Reading an antibody interface with a DUF3783 domain-containing protein

The starting design is an antibody Fv that sits across an acidic loop and a helix of its target, a DUF3783 domain-containing protein from Eubacteriales. All structures and binding effects here come from evaluating computer-built interfaces, and none is measured.

Target: MREMVLYYNTVQNPNVAKLKGVLVRMGVRIKNITPEQVTQTVGYLAGIEGYPESEIPEVLPVIEEEMLVMRGFTSRRMDELLMNLRKAGVPKIALKAVVTESNCGWSFYHLYEEIREEHKKMSL

Starting design: VH: EVQLVESGGGLVQPGGSLRLSCAASGFTFSDRYIHWVRQAPGKGLEWVGLINTASGKTIYDPKFQDRATISADNSKNTAYLQMNSLRAEDTAVYYCARQRGVALDYWGQGTLVTVSS VL: DIQMTQSPSSLSASVGDRVTITCRASRDVNDFLNWYQQKPGKAPKVLIYYAKRLEEGVPSRFSGSGSGTDYTLTISSLQPEDFATYYCLQYFKRPLTFGQGTKVEIK

Numbering runs sequentially along each chain. Binder residues carry a VH or VL label, and unlabelled residues belong to the target. VL CDR-L3 lies along the loop from Glu55 to Val59, and the VH loops cover its continuation to Glu64. VL Tyr49, VL Tyr50 and VL Arg53 face the helix around Tyr109 and Glu113. This design is the current lead until a mutant outranks it.

When VH Y33A is modeled, the complex is greatly destabilized. VH Tyr33, in CDR-H1, packs against Val59 and Val62, whereas the alanine mutant yields no reliable pose. A methyl group may leave these valines poorly covered in this background.

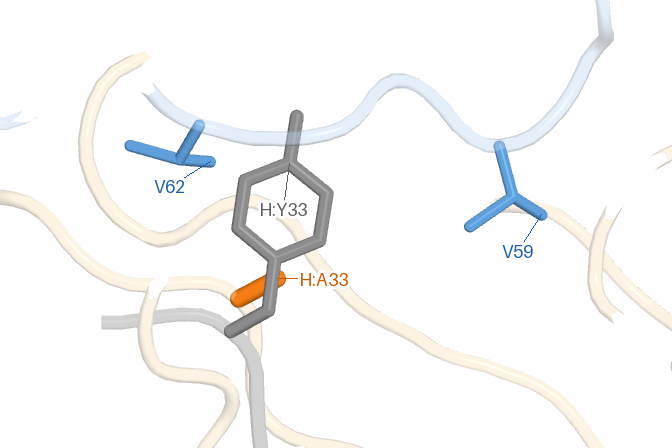
VH Y33A near Val59 and Val62, with the old side chain gray, the new one orange and target residues blue. These views use one predicted model apiece and draw its polar contacts as dashes; the text goes by what most predictions agree on, which may be fewer bonds.

One would expect the VL K93L mutant to bind more weakly than the current lead. VL Lys93, in CDR-L3, lies against Glu55 and forms a salt bridge with it. With leucine, the model cannot place the binder with confidence, perhaps because a hydrocarbon offers the carboxylate no polar partner.

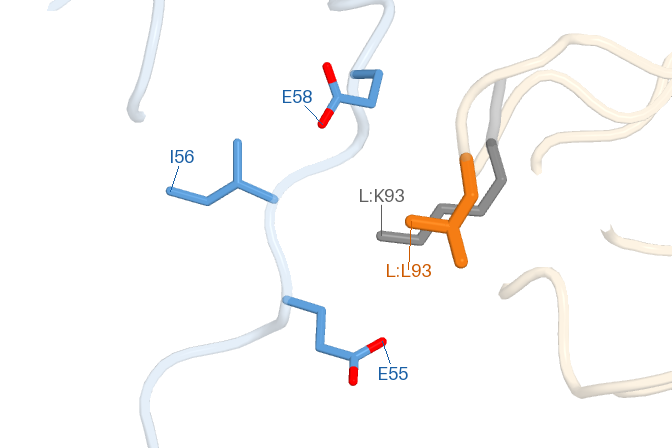
VL K93L with Glu55, Ile56 and Glu58.

With VH G101A, predicted binding comes out far weaker than for the current lead. VH Gly101, in CDR-H3, hydrogen-bonds to Val62 backbone to backbone, and the mutant has no dependable pose. Such a close approach may leave no room even for a methyl, or may need a backbone shape that glycine adopts most easily.

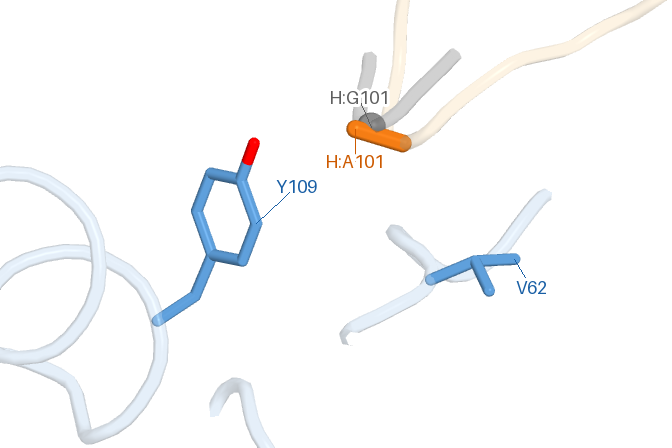
VH G101A with Val62 and Tyr109.

With VH G101M, modeled binding weakens sharply. Again a trustworthy pose is lacking, so there is no sign that a long, flexible side chain can make up for the glycine's pairing with Val62. Both replacements suggest that this position is best left without a side chain.

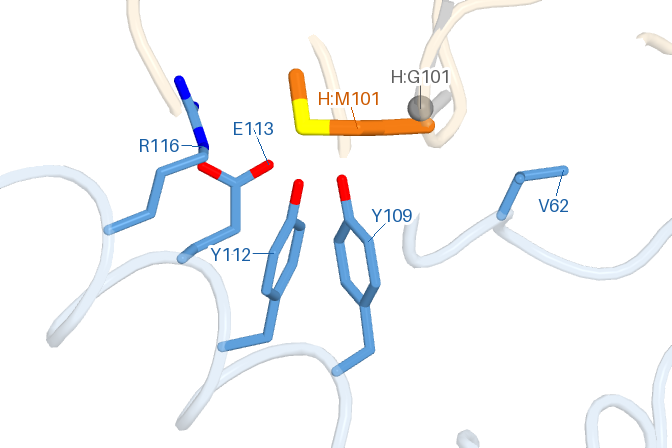
VH G101M with Val62, Tyr109, Glu113 and Arg116.

Applied together, VH Y33N and VH V102S strongly favor predicted binding, and this mutant becomes the current lead. VH Asn33 only grazes Val59, so the tyrosine's packing is dispensable here, despite the alanine result. In CDR-H3, VH Ser102 keeps the valine's packing on Pro61 and Tyr109 and adds a backbone hydrogen bond to Tyr109. The smaller residues may let the loops settle differently, but neither replacement can be credited alone.

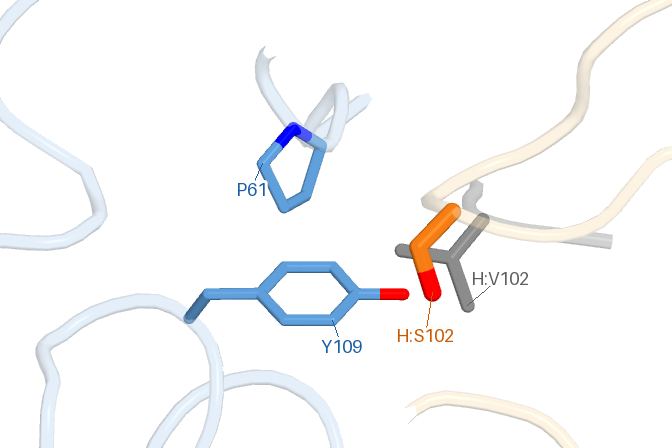
VH V102S with Pro61 and Tyr109.

The mutant combining VL Y49F and VL Y50N is a large step back in computed binding. At framework position 49, phenylalanine still rests on Glu113 but lacks the hydroxyl that bonds to Glu113 and Arg116 in the current lead. In CDR-L2, VL Tyr50 bonds to Ser107 and packs against Tyr109 and His110, while asparagine makes no lasting contact. VH Ser102 also loses its hold on Tyr109. The pair seems to loosen the grip on the helix, though each replacement's share is unknown.

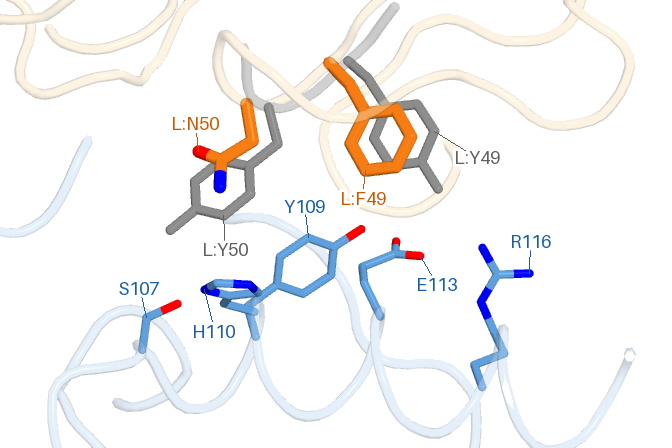
VL Y49F and VL Y50N with Ser107, Tyr109, His110, Glu113 and Arg116.

When VH S102I is modeled, the complex is about as stable as before, and serine stays. Isoleucine preserves the packing on Pro61 and Tyr109 and the backbone bond to Tyr109, so a hydroxyl seems optional here. The pose shifts, with VH gaining packing on Val62 and Glu64 while VL loses contacts with Thr39, Pro57 and Ser107. These changes may cancel out.

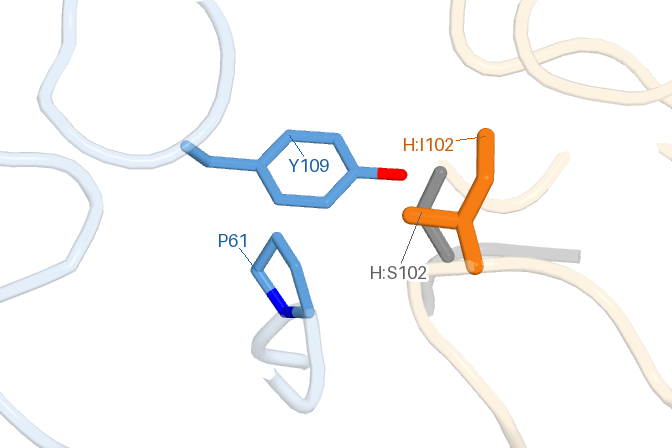
VH S102I with Pro61 and Tyr109.

One would expect the VL R94V mutant to bind more tightly, and it takes over as the current lead. VL Arg94, in CDR-L3, packs against Glu58 without forming a salt bridge. Valine keeps that packing and adds a backbone hydrogen bond to Glu58. VL Lys93 now touches Glu58 too, and VH Ser102 trades its Pro61 packing for further hydrogen bonding to Tyr109. A compact, branched side chain may help seat CDR-L3 against the target loop.

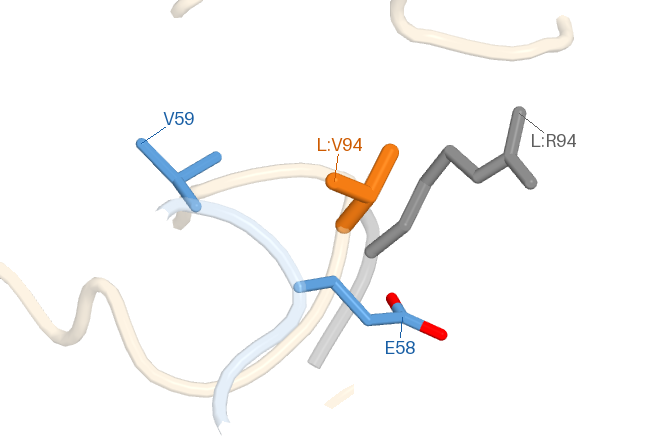
VL R94V with Glu58 and Val59.

With VL Y91M, computed binding comes out stronger, and the replacement is carried forward. Both tyrosine and methionine at this CDR-L3 position merely brush Pro57 and Val59, so direct contacts do not explain the gain. Nearby, VL Lys93 acquires a salt bridge to Glu58, which hints at an indirect effect on the loop.

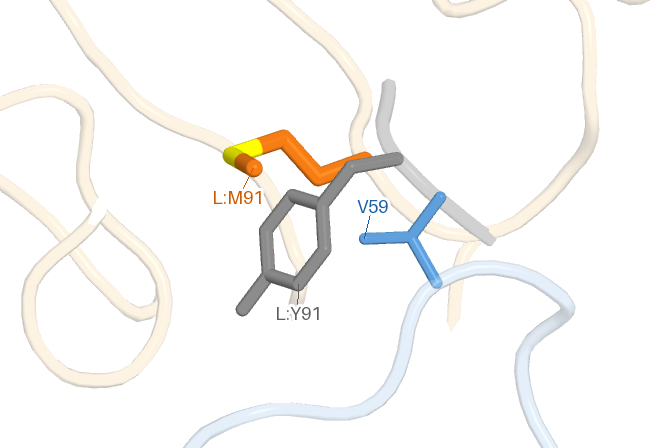
VL Y91M with Val59.

With VL K93Y, predicted binding holds roughly steady, and lysine is retained. The salt bridges to Glu55 and Glu58 give way to packing and a hydrogen bond with Glu55, while VL Phe92 and VL Val94 lose their backbone bonds to Glu58. Taken with the leucine mutant, this suggests that a polar tip matters more here than charge, although the backgrounds differ.

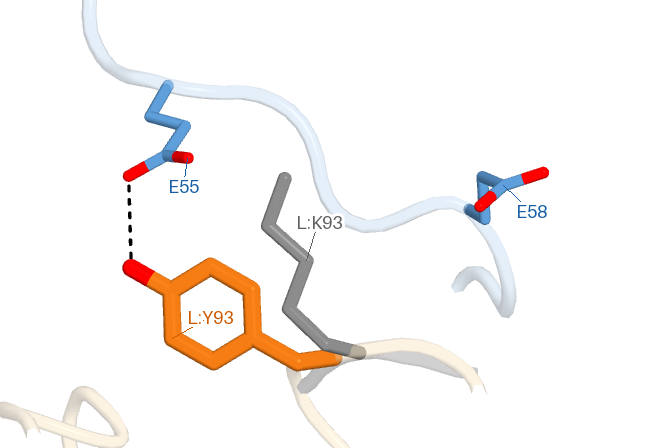
VL K93Y with Glu55 and Glu58.

Applied to the current lead, VL R27L with VL Y50D disfavors modeled binding. Leucine in CDR-L1 gives up the arginine's salt bridge to Glu55. VL Asp50 packs on and bonds to Tyr109, but drops the Ser107 and His110 contacts and brings negative charge close to Glu113. VH Arg100 gains a salt bridge to Glu113, while VL Lys93 loses its bridge to Glu58. Either replacement could be costly on so acidic a surface.

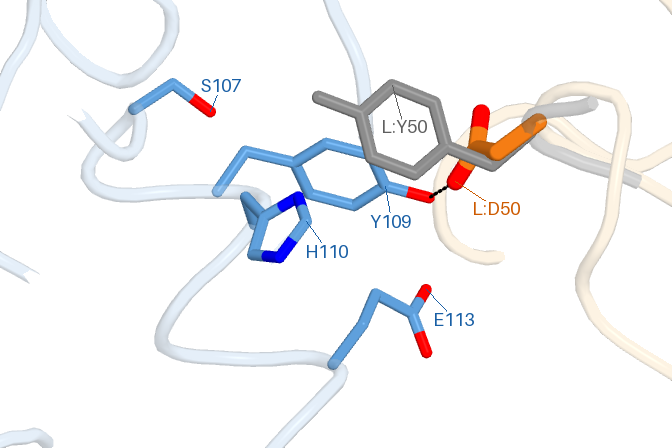
VL Y50D with Ser107, Tyr109, His110 and Glu113.

The VL E56W mutant shows no real change in predicted binding and is not adopted. VL Glu56, in CDR-L2, forms a salt bridge with Lys120 in the current lead, whereas tryptophan lies against Lys120 and Leu124. Nonpolar packing appears to be a fair exchange for the charge pair.

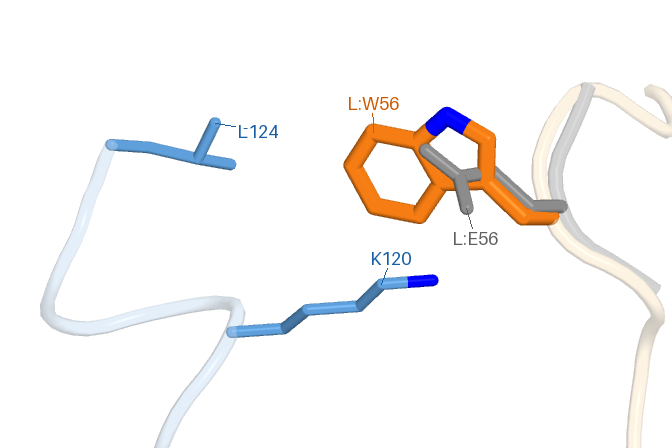
VL E56W with Lys120 and Leu124.

When VH N33S and VH S102Y are modeled together, the complex is destabilized. Position 33 makes only glancing contact either way. VH Tyr102 packs on Thr39 and Tyr109 and bonds to Ser107, but the serine's hydrogen bonding to Tyr109 is gone and the pose moves. Despite new contacts elsewhere, VH Gly101 loses its backbone pairing with Val62, and VH Arg32 its salt bridge to Glu64. The ring may be too bulky, though the two replacements are not separated.

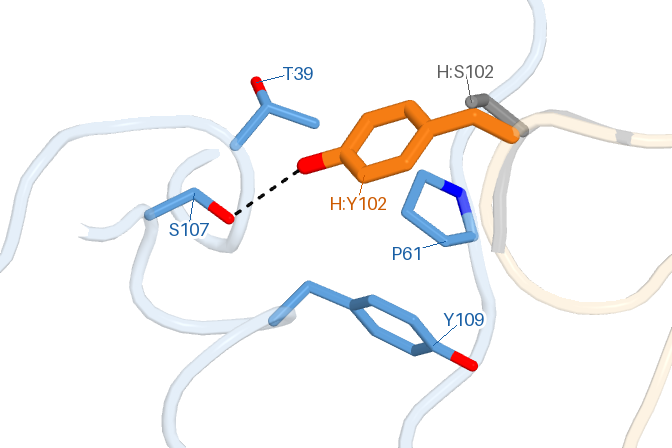
VH S102Y with Thr39, Pro61, Ser107 and Tyr109, the old binder laid onto the new pose.

One would expect the VL Y49I mutant to bind more weakly than the current lead. Isoleucine hardly reaches Glu113 and cannot reproduce the tyrosine's hydrogen bonds to Glu113 and Arg116. This replacement comes alone, so it shows that the framework tyrosine contributes in its own right, probably through its reach and hydroxyl.

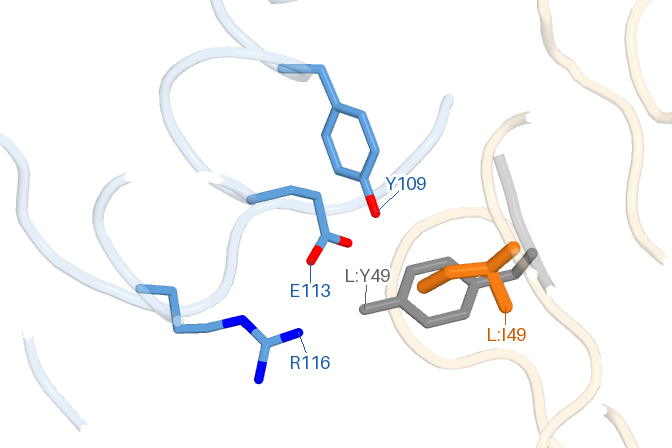
VL Y49I with Tyr109, Glu113 and Arg116.

With VL V94K, predicted binding comes out weaker. Lysine keeps the valine's packing and backbone bond at Glu58 but forms no salt bridge, and VL Lys93 loses its own bridge to that glutamate. Arginine also trails valine here, so a long cationic side chain seems a poor fit even beside an acid.

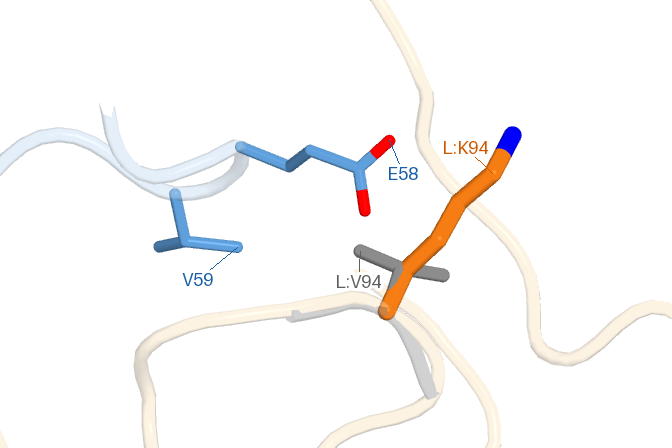
VL V94K with Glu58 and Val59.

With VH R100E, computed binding weakens. VH Arg100, in CDR-H3, sits near the like charge of Arg116, yet glutamate makes only faint contact there and forms no salt bridge. VH Asp31 also ends up close to Glu64. Added negative charge may cost more on this acidic surface than removing the local repulsion gains.

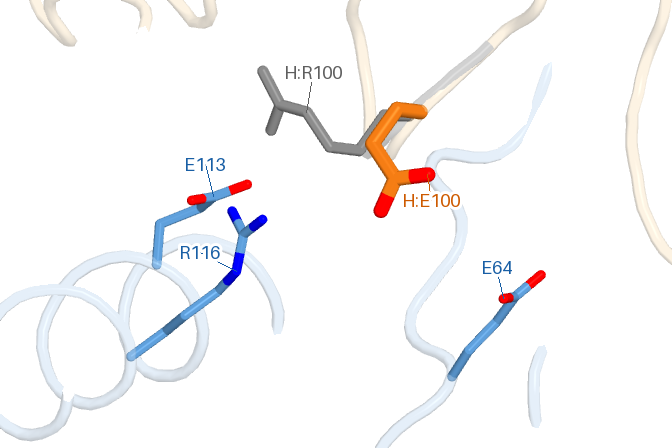
VH R100E with Glu64, Glu113 and Arg116.

The best design overall carries VH Y33N, VH V102S, VL Y91M and VL R94V. It is predicted to bind far better than the starting design, and its modeled interface is a confident one.

Final design: VH: EVQLVESGGGLVQPGGSLRLSCAASGFTFSDRNIHWVRQAPGKGLEWVGLINTASGKTIYDPKFQDRATISADNSKNTAYLQMNSLRAEDTAVYYCARQRGSALDYWGQGTLVTVSS VL: DIQMTQSPSSLSASVGDRVTITCRASRDVNDFLNWYQQKPGKAPKVLIYYAKRLEEGVPSRFSGSGSGTDYTLTISSLQPEDFATYYCLQMFKVPLTFGQGTKVEIK

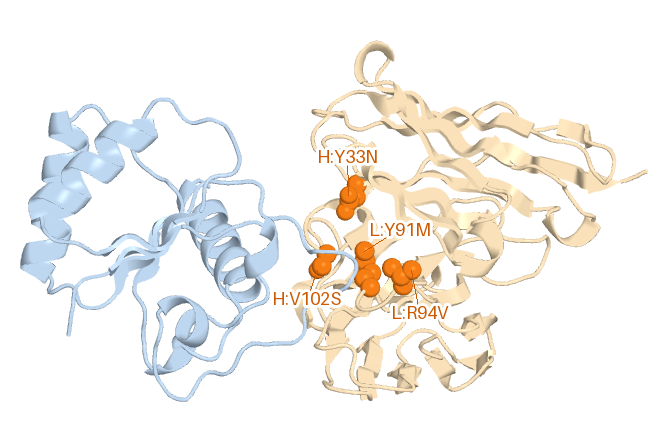
The final complex, with the target pale blue, the binder pale orange and side chains that differ from the start as orange spheres.

Against this target, the predictions favor close backbone contact with the acidic loop. That means glycine at VH 101 opposite Val62, and compact valine at VL 94 beside Glu58. VL 93 prefers a side chain that can bond to Glu55, with lysine or tyrosine serving, and methionine outperforms tyrosine at VL 91. Asparagine at VH 33 is favored in combination with serine at VH 102, where isoleucine does about as well against Tyr109.

On the helix, the predictions favor tyrosine at VL 49, facing Glu113 and Arg116, and support keeping it at VL 50, although that position only changes in paired replacements. VL 56 accepts either glutamate or tryptophan. They argue against adding a side chain at VH 101, long cationic residues at VL 94, leucine at VL 93 and glutamate at VH 100, and less certainly against aspartate at VL 50 or a bulky ring at VH 102.